# Binder substitutions against a helical face of a PTS IIA component

A glycine sits within a helix of the cellobiose-specific PTS system IIA component from Bacillota, leaving a gap in the side chains between a hydrophobic patch and a cluster of acids. This surface was the target of a 68-residue minibinder. All structures and binding effects described here were predicted, not measured, and may be mistaken.

Target sequence: MITEEMKEQFNEQSMLMILHAGDAREKVNEALDQAMTGAYNTAAELIKEAKENINKSHKIQTVQVQKEAKEEAYYYSMLFAHAQDTLMTVQSEYNITKKLIPLLERLEQKINEIA

Starting binder: RVFSREERRAVVDALFEAGAIDADQRRQILEVAEAPPGEGEAEFFFLLASLAASSRKGRKIIRAFLFQ

Predicted structure:
């Protein structure tokens, strides 16, 4: 049986998932901005930082899912569903940007070779 | 505590003062934040979640209220 206190903690954890996902998104956007100026090493470091924040968000999700299964205290939350969607969209942005950065560097190198 | 009704106005005002939302957004968000109990809560949390996911200033304010 899920209590009101457990529901409140669940919603707090859902918001924390979103906050970590937002931190990751910021790092992904900064990484792309840096790559566009030619700062590829800085961009790569920012991508590593984005991954750390994605991992924090994923850990919260995993802990919550395991807790519900272990305690058989299932609670549907629209906020948790939104947190999962947010994390998945940030994960997609991260995956694409992680590939774009080395592609941009390679293209710049090819252009410089024919200049 | 998790954005109690008293905290909801304070969060929205802090978001406005920080420049994370403009006056029109403040007005719109306050409408759902101050809706009768059992109404508007989901929309209020979705609006905050959107700011937490997309705005550095919004995320900073929301984190501060969540972990006070």
């Amino acid at each position: 049986m899920i209590t009101e206190e457990m529901k409140e903690q669940f919603n707090e954890q859902s918001m924390l998932m979103i906050l970590h996902a937002g931190d990751a998104r910021e790092k992904v956007n900064e990484a792309l901005d840096q790559a566009m100026t030619g700062a590829y090493n800085t961009a790569a470091e920012l991508i590593k930082e984005a991954k750390e924040n994605i991992n924090k968000s994923h850990k919260i999700q995993t802990v919550q899912v395991q807790k519900e299964a272990k305690e058989e205290a299932y609670y549907y939350s629209m906020l948790f569903a939104h947190a999962q969607d947010t994390l998945m969209t940030v994960q997609s942005e991260y995956n694409i940007t992680k590939k774009l950065i080395p592609l941009l560097e390679r293209l710049e190198q090819k252009i410089n070779e024919i200049a | 505590r998790v954005f109690s009704r008293e905290e909801r106005r304070a969060v929205v005002d802090a978001l406005f003062e920080a420049g994370a939302i403009d006056a029109d957004q403040r007005r719109q968000i306050l409408e759902v934040a101050e809706a009768p109990p059992g109404e508007g809560e989901a929309e209020f949390f979705f609006l905050l979640a959107s700011l937490a996911a997309s705005s550095r200033k919004g995320r900073k304010i929301i984190r501060a209220f969540l972990f006070q």

The binder met the target mainly through its helices 3 and 4. Each round substituted binder residues in the best design so far, called the baseline.

## Helix 4 and the acidic cluster

The first round combined F46A/R59Y. The binder's Phe46 had rested on target Met78 and His82. Its Arg59 had lain across target Leu19, Gly22 and Asp23, hydrogen-bonding to the Gly22 backbone and forming salt bridges with Asp23 and Glu26. The pair was predicted to leave the binder holding the target far less tightly. No reliable pose emerged, and the loss could not be assigned to either substitution.

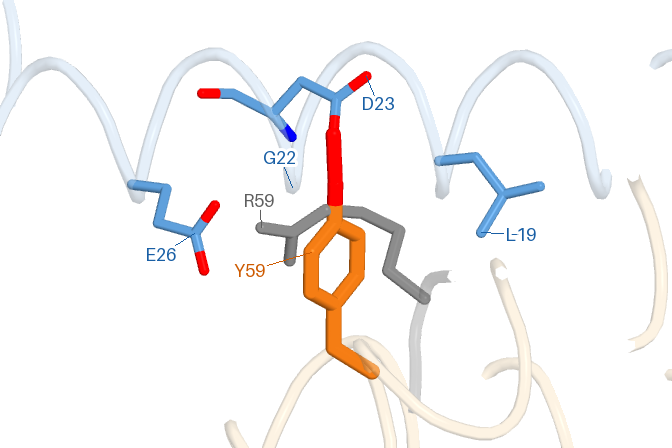
R59Y beside target Leu19, Gly22, Asp23 and Glu26, with the old side chain gray, the new one orange and target residues blue. Each close-up shows one of several predicted models, with close polar atoms joined by dashes; some don't hold up in repeat predictions, and the text doesn't count them.

R63Y replaced a neighbouring arginine, which touched target Leu19 and also paired with Asp23. It made predicted binding much weaker, with no dependable placement of the binder. Tyrosine could offer the leucine a hydrophobic surface, but presumably could not replace the charge beside the aspartate.

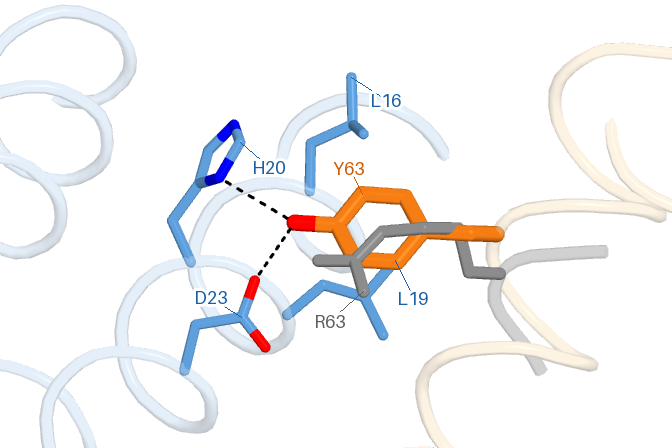
R63Y near target Leu16, Leu19, His20 and Asp23.

R59Q alone altered the arginine bridging target Asp23 and Glu26. Next to the baseline, this variant was predicted to bind far worse, and its pose was uncertain. Glutamine can donate hydrogen bonds but is shorter and neutral, suggesting that polarity alone was not enough.

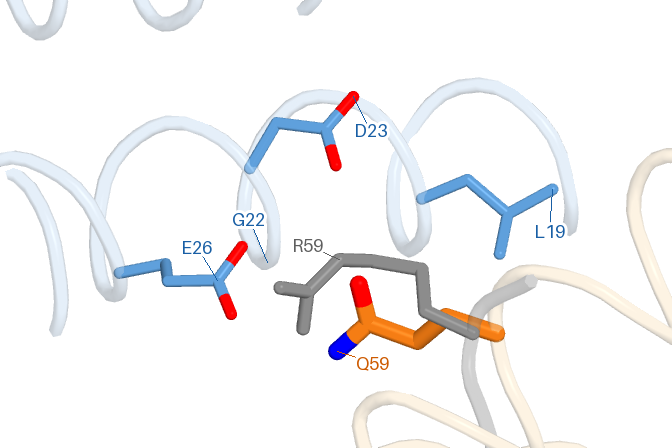
R59Q with target Leu19, Gly22, Asp23 and Glu26.

R59H/L66H changed the same arginine together with Leu66, which lay against target Glu12. The resulting binder was predicted to hold the target less tightly, and it could not be placed with confidence. Histidine is short and mostly uncharged at neutral pH, so lost salt bridges were a plausible cause, although L66H may have contributed.

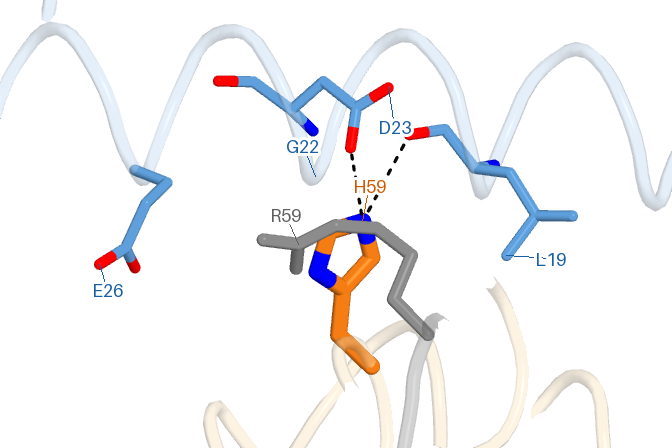
R59H with target Leu19, Gly22, Asp23 and Glu26.

## Helix 3 and the hydrophobic patch

A49I enlarged an alanine that touched target Ile18. It made computed binding weaker. The isoleucine reached target Met15 as well as Ile18, and binder Phe45 also met Met15. However, the hydrogen bonds from binder Ala53 to target Arg25 and from Arg59 to the Gly22 backbone disappeared, as did the contact of Leu66 with target Glu12. The added bulk seemingly shifted the binder, costing more than the new packing returned.

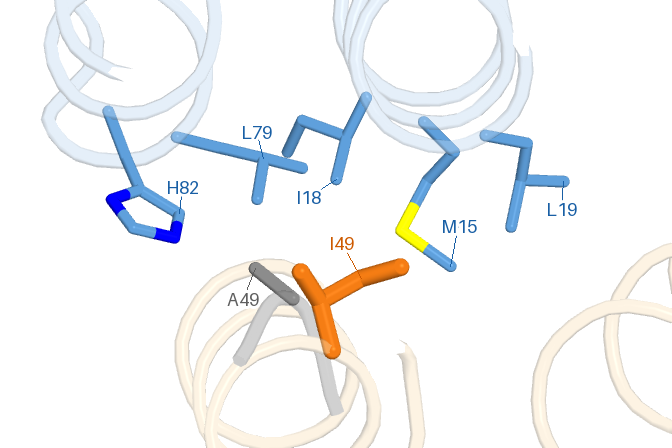
A49I among target Met15, Ile18, Leu19, Leu79 and His82.

A49L/R59M/F67L altered that alanine, the bridging arginine and Phe67, which rested on target Leu16. Against the baseline, the variant was expected to bind far worse, and no credible pose was found. Methionine keeps much of arginine's length without its charge, and leucine may have crowded position 49, but these effects were not separable.

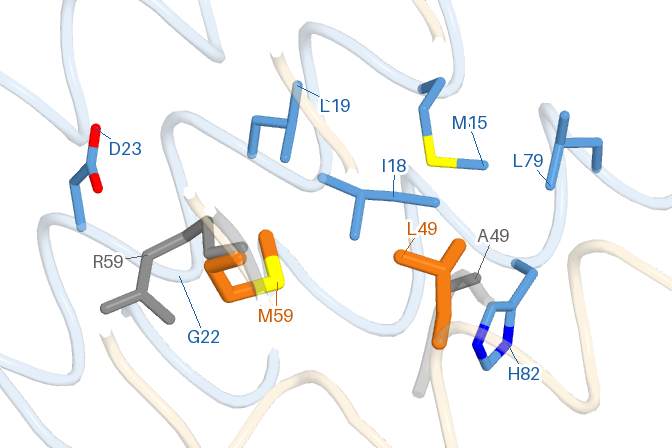
R59M and A49L, laid onto the earlier design's pose, near target Met15, Ile18, Leu19, Gly22 and Asp23.

A49E/L66E placed acids where the binder had touched target Ile18 and Glu12, respectively. Together they were expected to loosen binding greatly, and the complex was poorly defined. One carboxylate would have faced a hydrophobic surface and the other a like charge, so either could have been responsible.

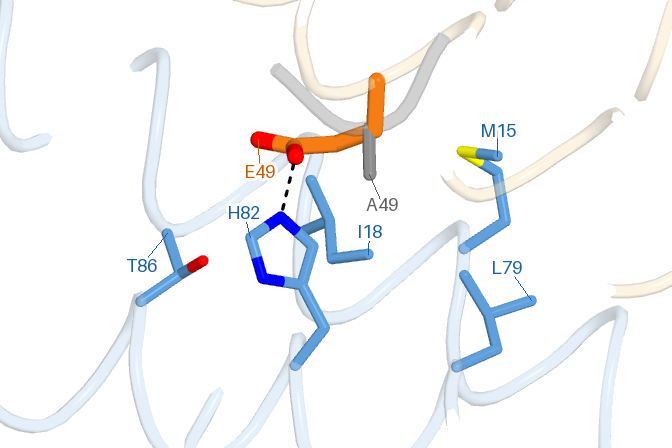
A49E near target Met15, Ile18, Leu79, His82 and Thr86.

F46I removed the aromatic ring lying on target Met78 and His82. It made no appreciable difference to predicted binding, and the baseline was retained. Isoleucine kept Met78 and exchanged His82 for Leu79. Elsewhere, binder Arg1 gained a backbone hydrogen bond to target Glu8, and Phe67 replaced Leu66 against target Glu12. Position 46 apparently could manage with a non-aromatic hydrophobic side chain.

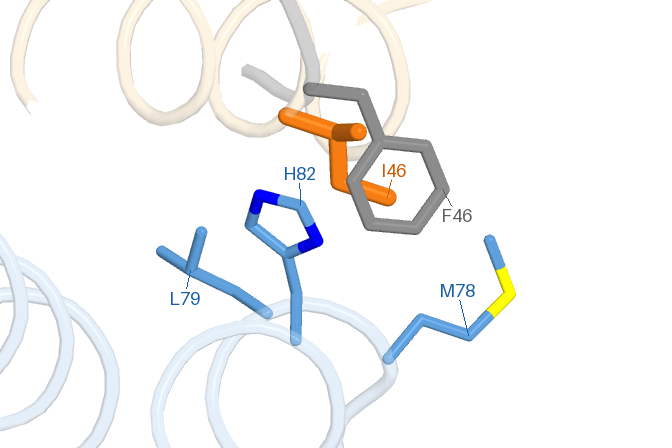
F46I against target Met78, Leu79 and His82.

R1K/R59T changed the terminal arginine, which only grazed target Glu12, and the arginine spanning target Asp23 and Glu26. Compared with the baseline, the variant was predicted to bind far worse and had no trustworthy pose. Since R1K preserved charge at a marginal contact, the short, neutral threonine was the likelier cause.

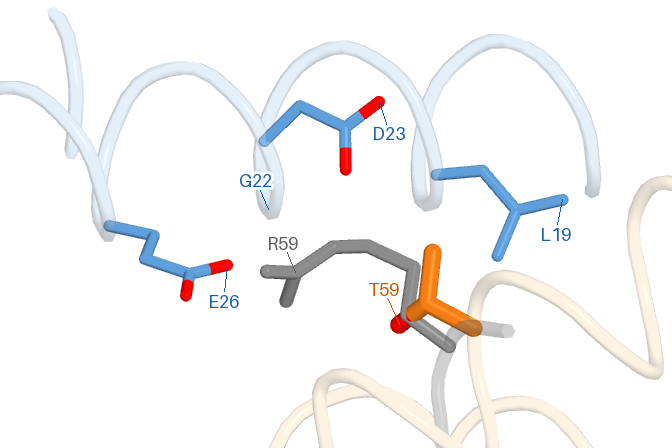
R59T with target Leu19, Gly22, Asp23 and Glu26.

F45M replaced a phenylalanine packed against target Leu79. It was predicted to leave the binder holding the target more tightly, and the variant became the baseline. Methionine kept the Leu79 contact, while binder Arg1 gained a backbone hydrogen bond to target Glu8. A flexible side chain may have fitted the patch more easily than a rigid ring, though the contacts alone did not explain the gain.

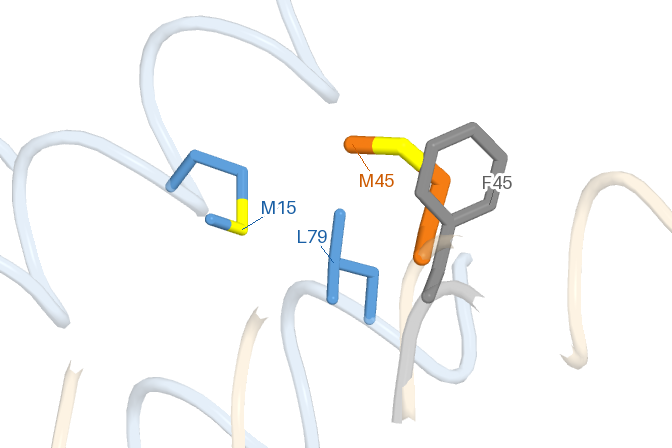
F45M beside target Met15 and Leu79.

A49V/R59Y/L66K altered the alanine facing the hydrophobic patch, the bridging arginine and Leu66, which in this baseline lay on target Met15. The combination made predicted binding much weaker and left the pose unresolved. Losing Arg59 might have sufficed, but a branched residue at 49 and a charge beside Met15 could have added to the cost.

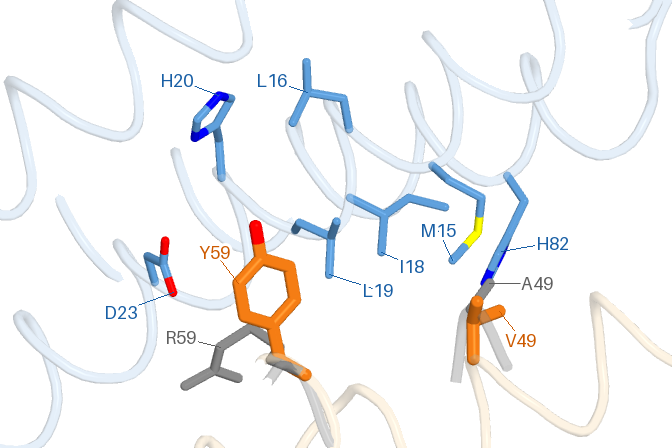
R59Y and A49V, laid onto the earlier design's pose, near target Met15, Ile18, Leu19 and Asp23.

## The rim of the interface and the surroundings of the glycine

R1S shortened the terminal residue, which by then had a salt bridge with target Glu4 and a backbone hydrogen bond to Glu8. Next to the baseline, the variant was predicted to bind better, and it was carried forward. Serine only brushed Glu8, so the contacts offered no explanation. The salt bridge at this loop position appeared dispensable.

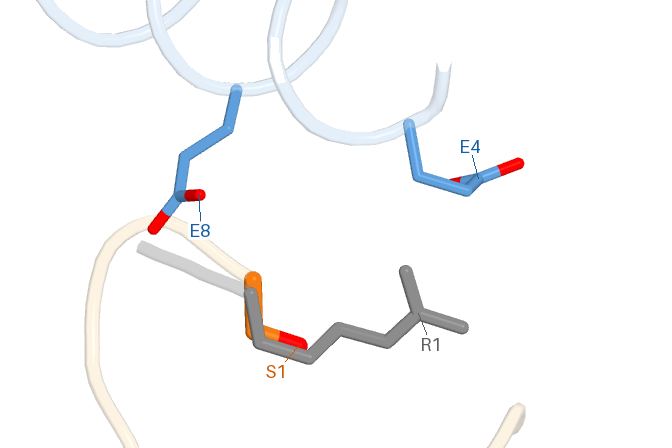
R1S near target Glu4 and Glu8.

R59A stripped away the side chain that crossed target Leu19 and Gly22 to pair with Asp23 and Glu26. The binder was expected to hold on far less tightly, and no convincing pose remained. Alanine was unlikely to clash, so the result pointed to the loss of arginine's own interactions.

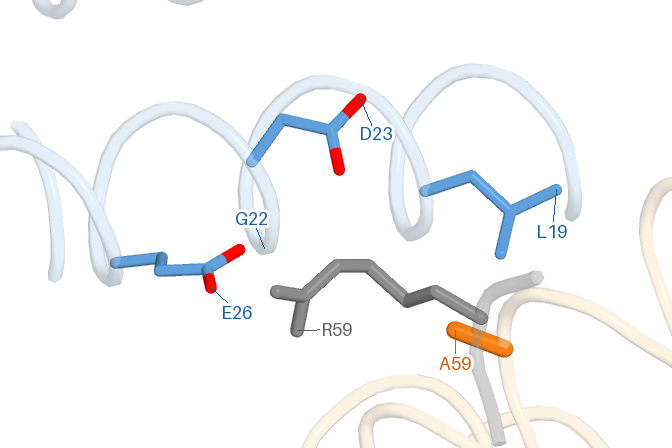
R59A with target Leu19, Gly22, Asp23 and Glu26.

V12T/A42Q changed binder residues in helices 1 and 3, neither of which had steady contact with the target. The pair made computed binding stronger and joined the baseline. Neither new residue formed a persistent contact in this round, leaving the gain unexplained and the credit undivided.

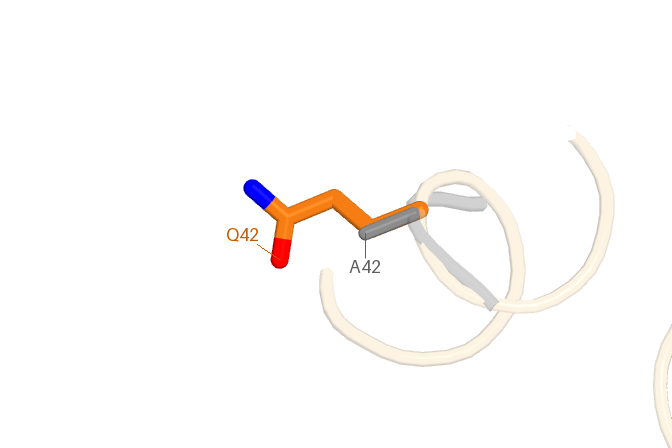
A42Q, with no target residue close enough to be drawn.

A52W put the largest side chain in place of an alanine touching target Leu19. Relative to the baseline, the variant was expected to bind far worse, and it could not be positioned reliably. The helices probably approached too closely here to admit an indole ring.

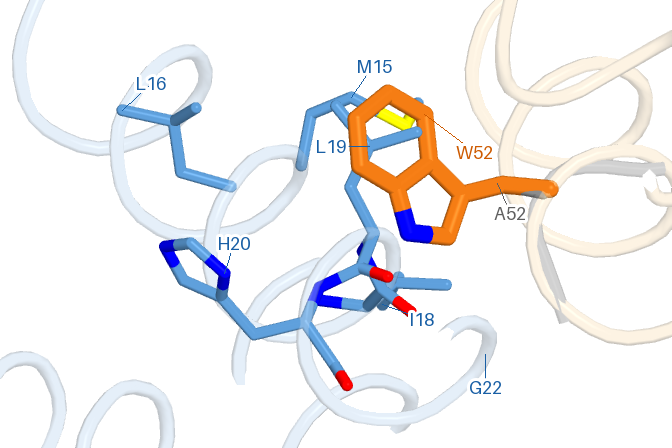
A52W, laid onto the earlier design's pose, near target Met15, Ile18, Leu19 and Gly22.

D22T altered a binder loop aspartate with no lasting target contact. It left predicted binding about as tight as before, and was not kept. Threonine likewise stayed clear of the target, consistent with a position outside the interface.

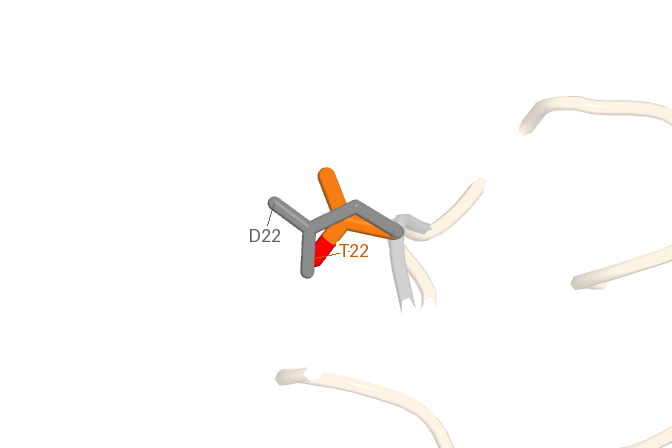
D22T, with no target residue near enough to be shown.

A52G/S54D/F67A changed the alanine on target Leu19, a serine without steady contact, and the phenylalanine on target Leu16. The set made predicted binding stronger and was adopted. Gly52 lightly touched target Ile18, Leu19 and Gly22, Asp54 formed a salt bridge with target Arg25, and Ala67 had no steady contact. Binder Ala49 regained contact with Ile18, while Ala53 lost its backbone hydrogen bond to Arg25. The new charge pair and a closer approach at the glycine were both plausible causes, but no substitution was tested alone.

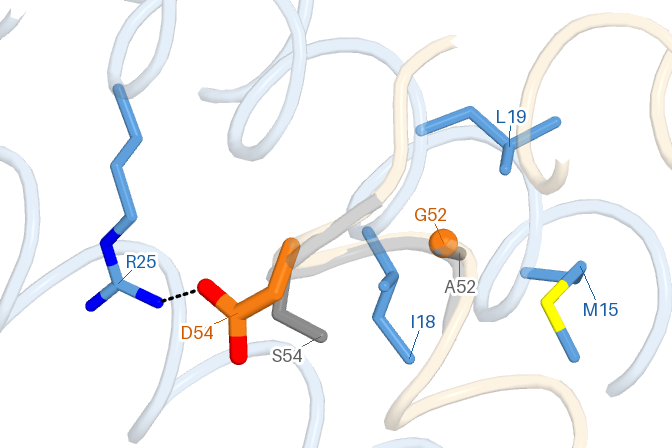
A52G and S54D near target Met15, Ile18, Leu19 and Arg25.

## The interface as a whole

The best design carried R1S/V12T/A42Q/F45M/A52G/S54D/F67A. It was predicted to bind far better than the starting binder, with a confidently modelled interface.

Final binder: SVFSREERRAVTDALFEAGAIDADQRRQILEVAEAPPGEGEQEFMFLLASLGADSRKGRKIIRAFLAQ

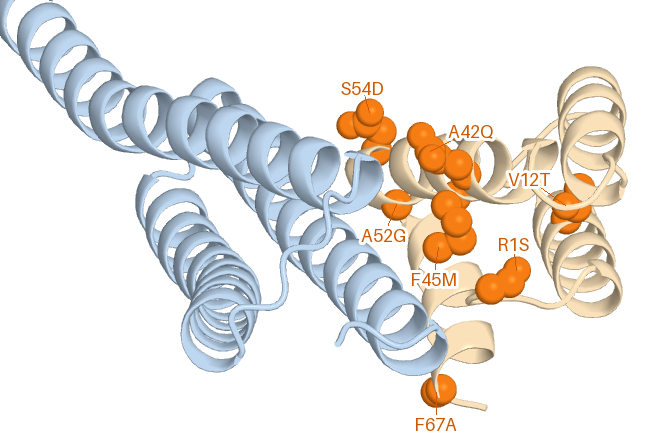
The final complex, with the target pale blue, the binder pale orange and side chains that differ from the start as orange spheres.

Above all, the predictions favored long, positive side chains facing the target's acidic cluster. Binder Arg59 crossed Gly22 to reach Asp23 and Glu26, and Arg63 also paired with Asp23; every variant lacking either arginine fared worse. Arg56, never varied, engaged target Glu26 and Glu30. An acid at binder position 54 complemented target Arg25, although its separate value was unknown.

On the hydrophobic patch, the predictions favored methionine at binder position 45, against target Met15 and Leu79, and accepted phenylalanine or isoleucine at 46, against Met78. Binder Ile62 and Leu66 covered target Met15, Leu16 and Leu19 between them. Where the helices came closest, small residues were preferred: alanine at 49, and alanine or glycine at 52. At the rim, serine was favored over arginine at position 1, and the ring at 67 could be given up in the combination tested. The changes to avoid were neutral replacements for Arg59 or Arg63, bulk at 49 or 52 and, less certainly, charges at 49 or 66.